How can a small helical protein hold on to a surface made mostly of loops, where aromatic rings, polar backbone and both kinds of charge lie side by side? Burying a ring can pay, but burying a polar group costs energy unless it finds a partner. This is the problem posed by our site on the bacterial aminoglycoside nucleotidyltransferase ANT(2'')-Ia.

Target sequence: MNDLHLALLGSLLRAADRRRLPLWIGGGWAIDARLGRITRPHDDLDLTFPGERRAEFEEMITELGGQVGEETDYGFLAEVRGVLLDCEPAWWTGHAYEVTGAPRGACPEQAEGQLGDLRLRCSSWEAVAWDYLYYGDEVPVSQWPAKHHHSYALVRAALGDEAMERLRVAFSAHRTP

Starting binder: MDLTYEEIEEIVKELFEENPKYSAKKVFNIIIKKYPIDPKDYNDVFPFIYRVLRELKEEYRRQ

The predicted pose of the binder on its target:
Amino acid sequence: MNDLHLALLGSLLRAADRRRLPLWIGGGWAIDARLGRITRPHDDLDLTFPGERRAEFEEMITELGGQVGEETDYGFLAEVRGVLLDCEPAWWTGHAYEVTGAPRGACPEQAEGQLGDLRLRCSSWEAVAWDYLYYGDEVPVSQWPAKHHHSYALVRAALGDEAMERLRVAFSAHRTP
Amino acid sequence: MDLTYEEIEEIVKELFEENPKYSAKKVFNIIIKKYPIDPKDYNDVFPFIYRVLRELKEEYRRQ
Repeated sequence: MNDLHLALLGSLLRAADRRRLPLWIGGGWAIDARLGRITRPHDDLDLTFPGERRAEFEEMITELGGQVGEETDYGFLAEVRGVLLDCEPAWWTGHAYEVTGAPRGACPEQAEGQLGDLRLRCSSWEAVAWDYLYYGDEVPVSQWPAKHHHSYALVRAALGDEAMERLRVAFSAHRTP
Repeated sequence: MDLTYEEIEEIVKELFEENPKYSAKKVFNIIIKKYPIDPKDYNDVFPFIYRVLRELKEEYRRQ
């Protein structure tokens, strides 16, 4: 499972580089890339793409033998070589790409992740943490699957208590009327 | 063609009446497809939509 994801990720990154199309890996793979090691089995690839270049990104998927699937509330799903891609746009703000609703700096310009020989752009620790804060707003922590507990613990350890507290304060202010 | 936050709130209420199950992201994406909102404003507009929608869902649940 993970070997297929890593092989596909390498193909996606090469195809994106040929187009000068930045991509950011998100979710559980972003955590592992930032840690430089695989911490658990993964089910899919979460990808962030430049929203104004969506058609180009879909063309890239098709050229790799994939198929663009259903529209989601935030983006779209696709499948390539049996691997599910969960794709979300980021938008250019004048100085950086940002994911709407995520903390600033969600899409760092530098390739900050490493998985074996792959260097790759990844969602920021703060953006990944923010996703768990949103998830906790919708699903009680006592009902979280084990993979979410595992991943959230890694994110909290990486950010540290001070940064995590600042993020929780910002999130509370963001959701309050 | 700039929307005011009052106008955005009314659109969110209309969308909620159409489908109370719409997520904040869904409502946001409907709005940015129909109205020319500059992406530099997305991180101000989305939290507003989120808060309005959350209030509406809480009121709906109590009824």

All structures and binding effects here are computed, not measured. Each trial alters the reference, the best design so far, and only improvements are carried forward. The residues we change are the binder's; the partners they touch are the target's.

Problem: Asn29, in the binder's second helix, hydrogen-bonds to the backbone of target Asp73. Does changing Asn29 to Leu leave the target more firmly bound?

Solution: No, far less firmly, by prediction. No reliable pose emerges. Leucine cannot make that bond, and its branched shape may not fit well enough to compensate.

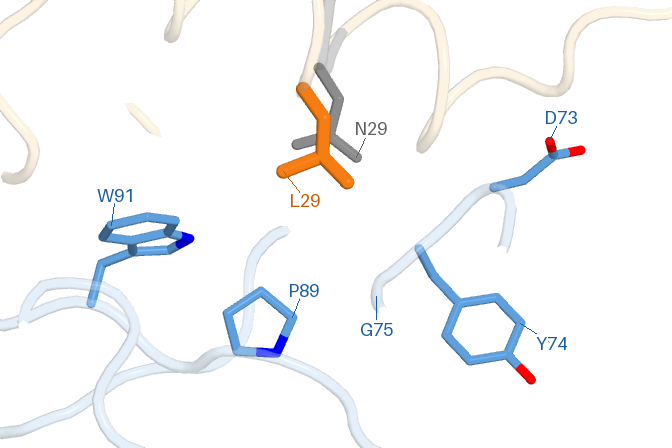
Asn29 to Leu near target Asp73 and Tyr74, with the old side chain gray, the new one orange and target residues blue. These views use one predicted model apiece and draw its polar contacts as dashes; the description keeps to bonds found in a majority of the models.

Problem: Arg54, in the third helix, forms a salt bridge with Asp137 and lies against the like-charged Arg175. Is Arg54 to Gly expected to increase affinity?

Solution: No, about the same affinity is expected, so Arg54 stays. Glycine makes no lasting contact, while binder Lys40 picks up Thr93. Perhaps the lost attraction and the relieved repulsion cancel.

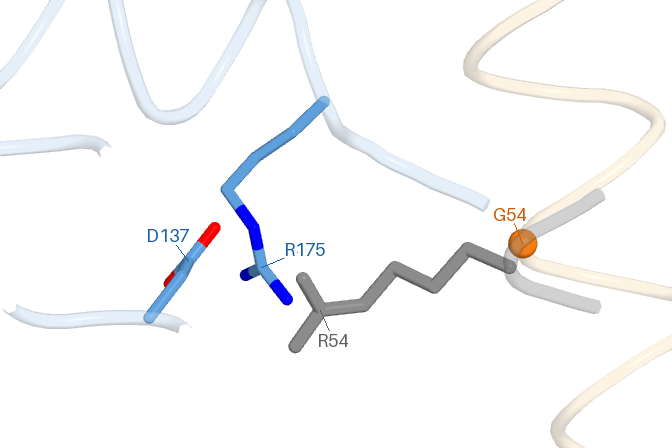
Arg54 to Gly, with target Asp137 and Arg175.

Problem: Return to Asn29 and its bond to the Asp73 backbone. Any benefit from Asn29 to Asp?

Solution: None. It is predicted to be a large liability, and the placement becomes uncertain. Aspartate keeps the shape but probably suffers from losing the hydrogen-bond donor and bringing negative charge near Asp73.

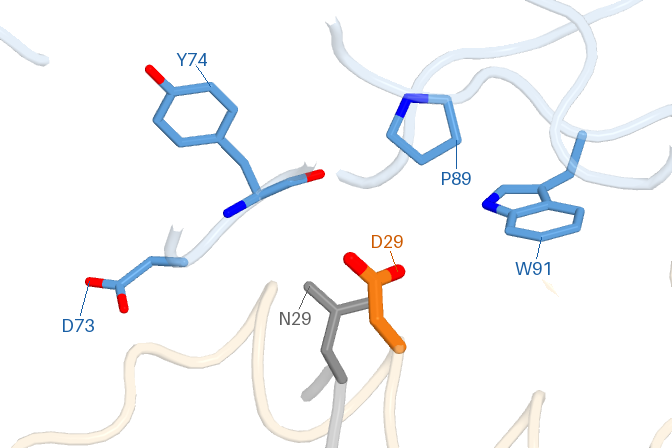
Asn29 to Asp, with target Asp73, Tyr74 and Trp91.

Problem: Tyr50, in the third helix, rests against Tyr134 and Arg175 and hydrogen-bonds to Asp137. Does Tyr50 to Lys give the target a stronger partner?

Solution: Yes, a predicted stronger partner, and our new reference. Lysine bonds to the His174 backbone and touches Thr176. Elsewhere, binder Ile32 gains Trp91, Lys40 gains Thr93 and Arg54 gains Pro177, while Lys25 loses its salt bridge to Glu88, Pro47 leaves His174 and Arg51 leaves Thr176. The benefit may come from this wider resettling.

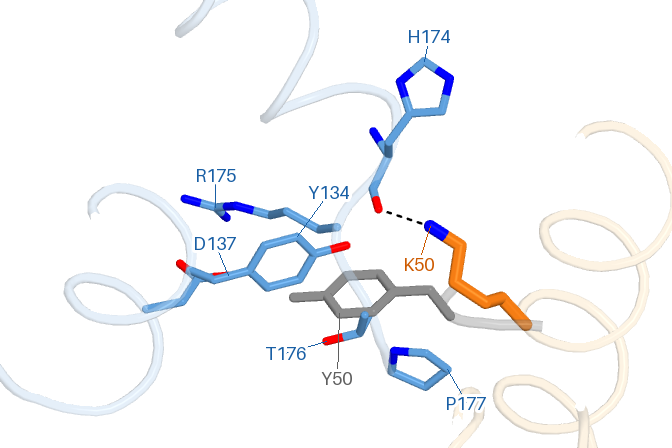
Tyr50 to Lys, with target Tyr134, Asp137, His174 and Arg175.

Problem: In and just before the second helix, Ser23 bonds to Asp73, Ala24 has no regular partner, Lys25 touches Tyr74 and bonds to the Thr100 backbone, and Ile32 meets Trp91. Is the grip firmer with Ser23 to Asn, Ala24 to Met, Lys25 to Gly and Ile32 to Val?

Solution: No, the modelled grip is far weaker, with no dependable pose. Glycine and valine offer the target's rings less surface, but we cannot apportion blame.

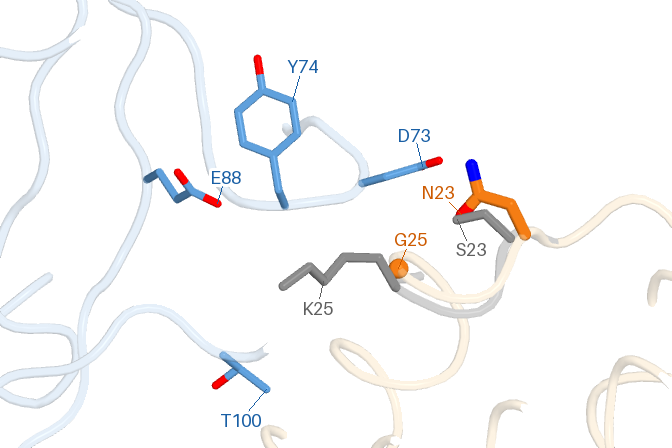
Lys25 to Gly and Ser23 to Asn, overlaid on the reference pose by target Asp73 and Tyr74.

Problem: Ala24 is unengaged, Asn29 bonds to Asp73, and in the third helix Lys40 touches Thr93 and Tyr42 touches Trp91. Should affinity rise with Ala24 to Val, Asn29 to His, Lys40 to Tyr and Tyr42 to His?

Solution: No, a large decrease is expected. The complex is too uncertain to read, though three existing contacts are plausibly disturbed at once.

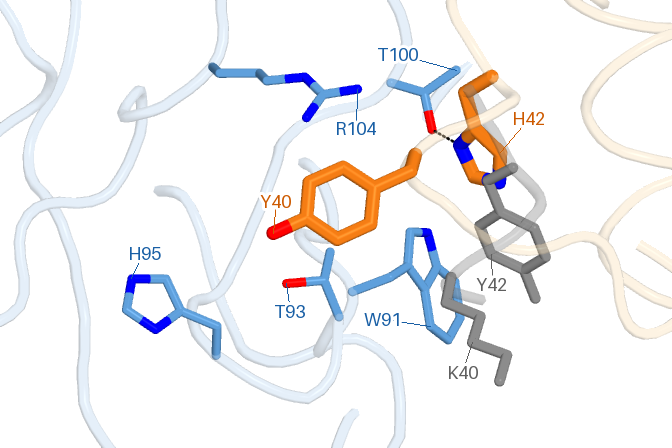
Tyr42 to His and Lys40 to Tyr, with target Trp91 and Thr93.

Problem: Lys25 meets Tyr74 and Thr100, and Ile32 meets Trp91. In the third helix, Asn43 bonds to the Gly101 backbone and Phe46 covers Thr100 and Gly101. Any benefit from Lys25 to His, Ile32 to Lys, Asn43 to Lys and Phe46 to Asp?

Solution: None. The predicted loss is large, and no clear binding mode remains. Putting charges where nonpolar side chains lay is one likely cost.

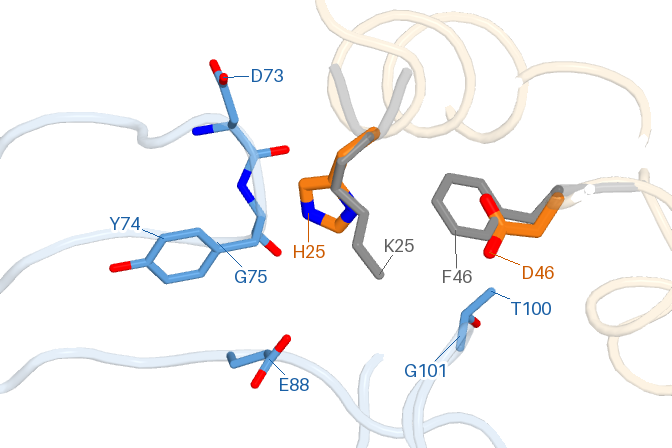
Lys25 to His and Phe46 to Asp, overlaid on the reference pose by target Tyr74, Thr100 and Gly101.

Problem: Lys26, in the second helix, lies against Asp73. Does Lys26 to Pro make a stronger partner?

Solution: No, a much weaker one in the model, without a settled pose. Proline removes a positive charge beside an acid and may also distort the helix.

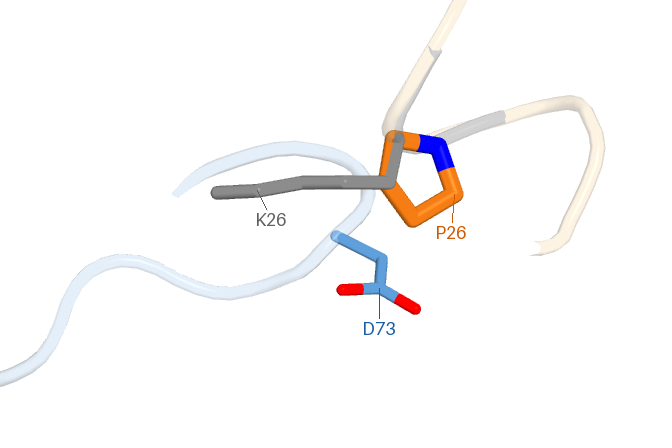
Lys26 to Pro, overlaid on the reference pose by target Asp73.

Problem: Tyr42 leans on Trp91. Is the target held more firmly after Tyr42 to Lys?

Solution: No, far less firmly is the prediction, and the binder finds no convincing position. A flexible, charged chain probably cannot replace a broad ring against tryptophan.

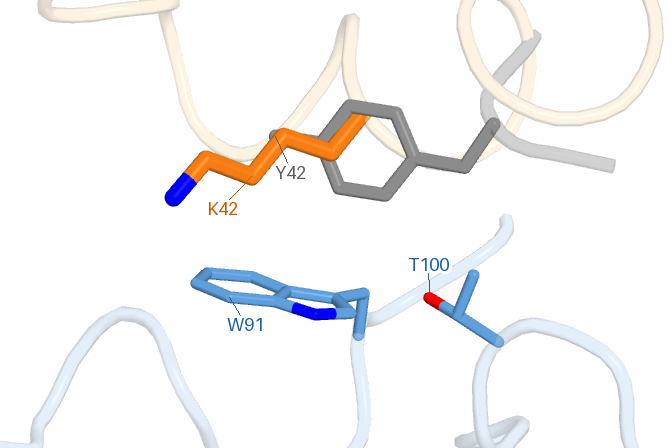
Tyr42 to Lys, with target Trp91 and Thr100.

Problem: Lys40 touches Thr93. Would we expect higher affinity from Lys40 to Glu?

Solution: No, a decrease is expected. Glutamate only grazes Thr93. Its shorter reach may matter, although this contact alone hardly explains the loss.

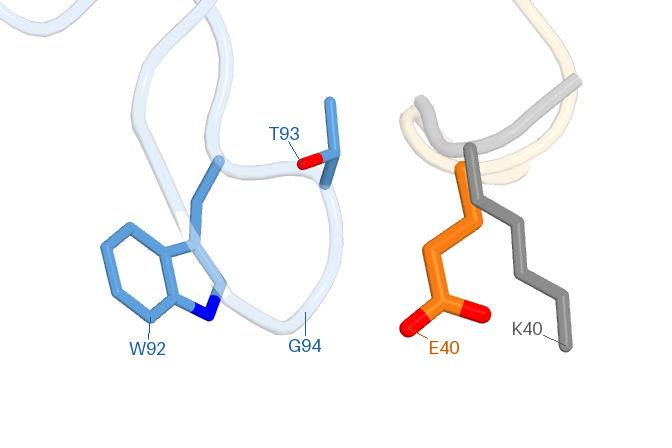
Lys40 to Glu, with target Trp92, Thr93 and Gly94.

Problem: Ser23 bonds to Asp73, Phe28 and Phe46 both touch Thr100, and Arg54 meets Pro177. Any benefit from Ser23 to Met, Phe28 to Leu, Phe46 to Leu and Arg54 to Leu?

Solution: None. Together they are a large computed liability, leaving the pose unresolved. A hydrogen bond and two rings go at once, and greasy replacements apparently do not suffice.

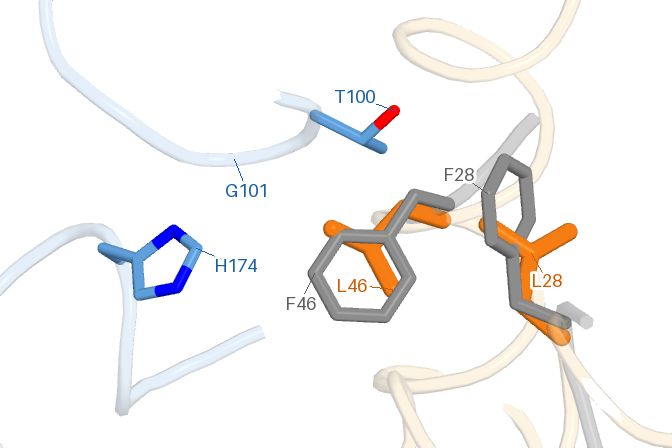
Phe46 to Leu and Phe28 to Leu, with target Thr100 and Gly101.

Problem: Lys25 touches Tyr74 and, like Phe28 and Phe46, Thr100; Ile32 touches Trp91. Do Lys25 to Glu, Phe28 to Leu, Ile32 to Tyr and Phe46 to Val yield a stronger partner?

Solution: No, a far weaker one is predicted, with no trustworthy pose. Both rings around Thr100 are again removed, which is suggestive but does not isolate the cause.

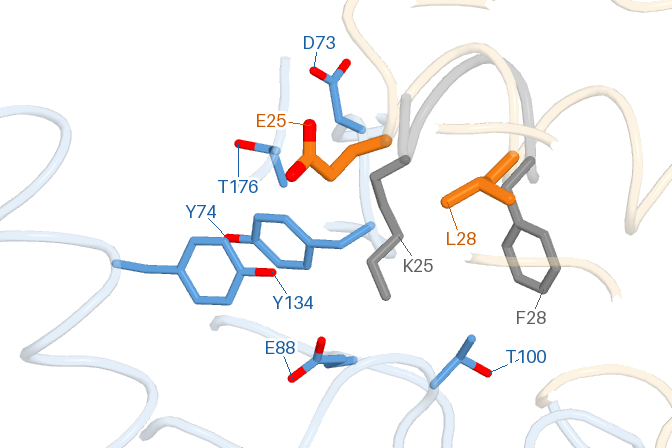
Lys25 to Glu and Phe28 to Leu, overlaid on the reference pose by target Tyr74, Glu88 and Thr100.

Problem: Consider Lys26 against Asp73 again. Does Lys26 to Asn tighten the hold?

Solution: No, the computed hold is much looser and the docking uncertain. Since asparagine and proline both fare badly, lysine's length or charge probably matters, beyond any effect on the helix.

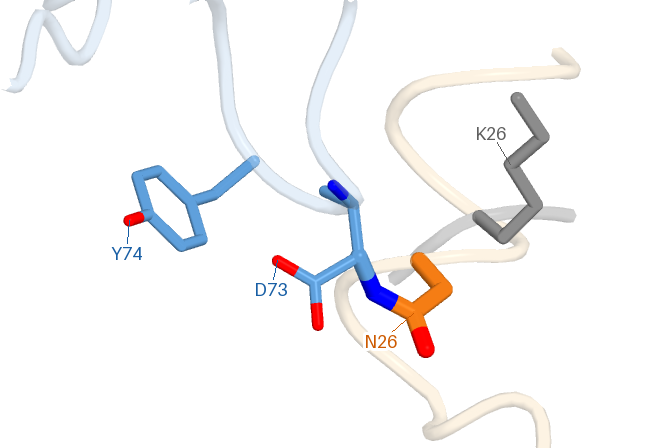
Lys26 to Asn, with target Asp73 and Tyr74.

Problem: Lys25 lies along Tyr74 and bonds to the Thr100 backbone. Is Lys25 to Met expected to raise affinity?

Solution: Yes, an increase is expected, and this becomes the reference. Methionine keeps Tyr74 but gives up the bond, and binder Lys40 leaves Thr93. With the Glu88 salt bridge already gone, an uncharged chain of similar length may sit more comfortably against the ring.

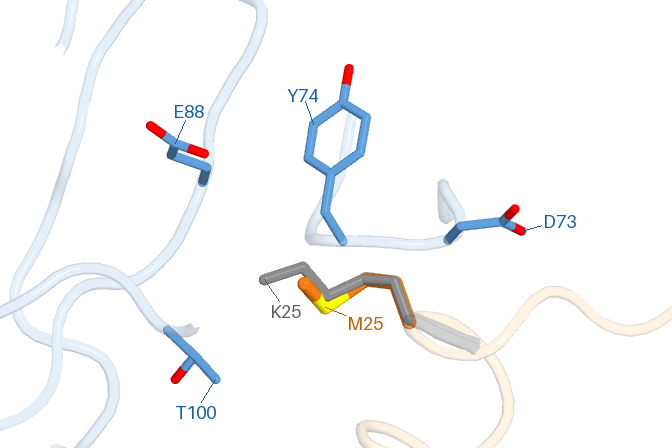
Lys25 to Met, with target Tyr74, Glu88 and Thr100.

Problem: Asn29 bonds to Asp73, Phe46 covers Thr100 and Gly101, Pro47 has no regular partner, and Lys50 bonds to His174. Any benefit from Asn29 to Met, Phe46 to Tyr, Pro47 to Gly and Lys50 to Phe?

Solution: Yes, a predicted benefit, and all four are carried forward. Met29 settles against Tyr74, Tyr46 still covers Thr100 and Gly101, Gly47 stays unengaged, and Phe50 meets Arg175. Unbranched methionine may fit where leucine did not, and rings often suit arginine, but the credit belongs to the set.

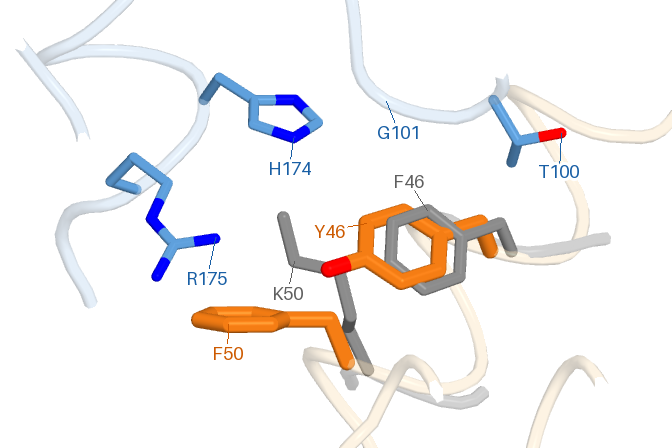
Phe46 to Tyr and Lys50 to Phe, with target Thr100, Gly101, His174 and Arg175.

Problem: Lys26 touches Asp73, Pro39 skims Trp91 through Thr93, Phe50 meets Arg175 and Arg54 meets Pro177. Do Lys26 to Gln, Pro39 to Ala, Phe50 to Leu and Arg54 to Glu make a stronger partner?

Solution: No, a much weaker one by prediction, with no credible pose. Losing Lys26 is a suspect, given the single changes there, but the others may contribute.

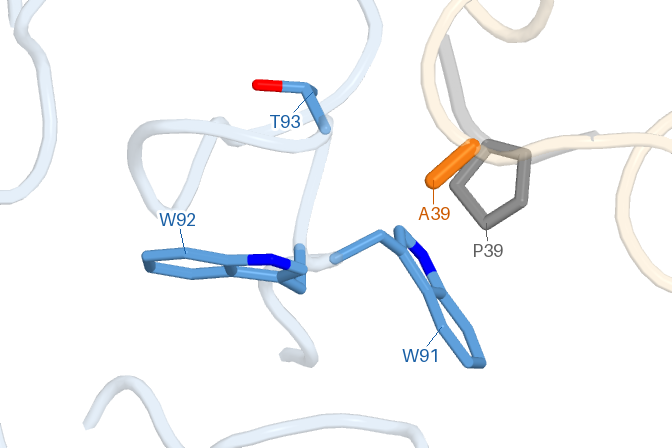
Pro39 to Ala, overlaid on the reference pose by target Trp91, Trp92 and Thr93.

Problem: Asn43 bonds to the Gly101 backbone. Does Asn43 to Tyr bind the target more firmly?

Solution: No, far less firmly in the model. The binder adopts a different pose, with Tyr43 against Trp91, Thr93 and Glu98 and a backbone hydrogen bond to Trp92. The ring probably cannot fit where asparagine did, and its new contacts do not repay the move.

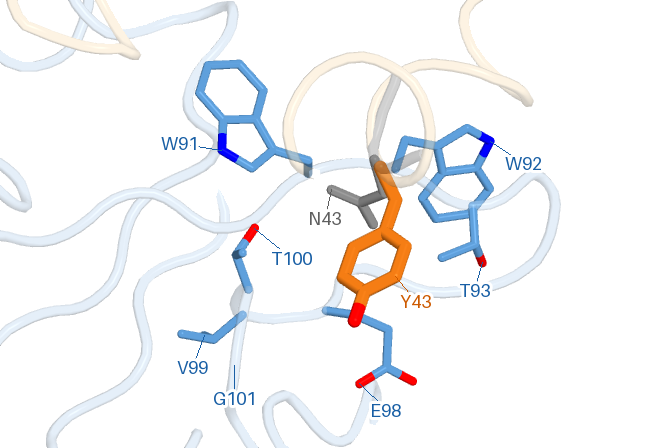
Asn43 to Tyr, with the earlier binder overlaid on the variant's pose, by target Trp91, Thr93 and Gly101.

Problem: Lys26 touches Asp73, Met29 touches Tyr74, Tyr42 touches Trp91 and Arg54 touches Pro177. Should affinity increase with Lys26 to Arg, Met29 to Asn, Tyr42 to Met and Arg54 to Gln?

Solution: No, a large decrease is expected, and the pose is undetermined. Keeping a positive charge at 26 does not save this combination, which also alters the contacts with two target rings.

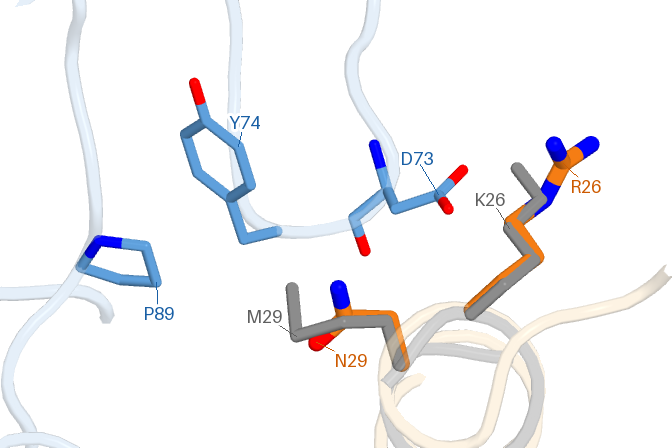
Met29 to Asn and Lys26 to Arg, overlaid on the reference pose by target Asp73 and Tyr74.

The best design therefore carries Met25, Met29, Tyr46, Gly47 and Phe50. Its interface is modelled with confidence, and it is predicted to bind far better than the start.

Final binder: MDLTYEEIEEIVKELFEENPKYSAMKVFMIIIKKYPIDPKDYNDVYGFIFRVLRELKEEYRRQ

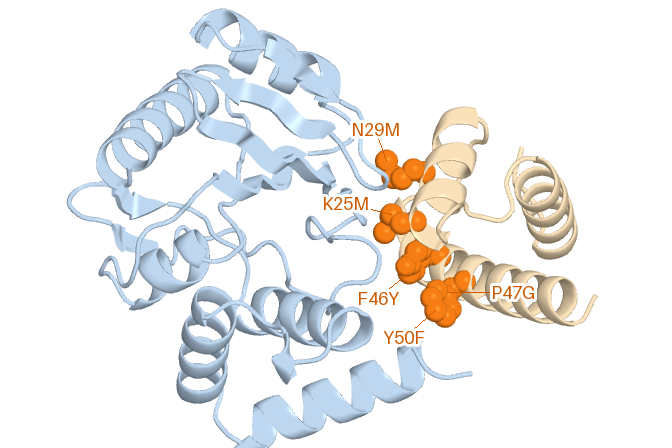
The final complex, target pale blue and binder pale orange, with side chains that differ from the start as orange spheres.

So what does this target want? The predictions favor long, unbranched, nonpolar side chains at binder positions 25 and 29 against target Tyr74, with Ser23 and Lys26 attending Asp73. They favor Tyr42 and Ile32 against Trp91, rings at 28 and 46 around Thr100, and a compact hydrogen-bonding Asn43 at the Gly101 backbone. The support is most direct for Met25, Lys26, Tyr42 and Asn43, where single changes test the choice. Position 50 accepts lysine or, with accompanying changes, phenylalanine against Arg175, while Arg54 looked dispensable in the starting design.

The predictions disfavor leucine or aspartate at 29, proline or asparagine at 26, glutamate at 40, lysine at 42 and a bulky tyrosine at 43.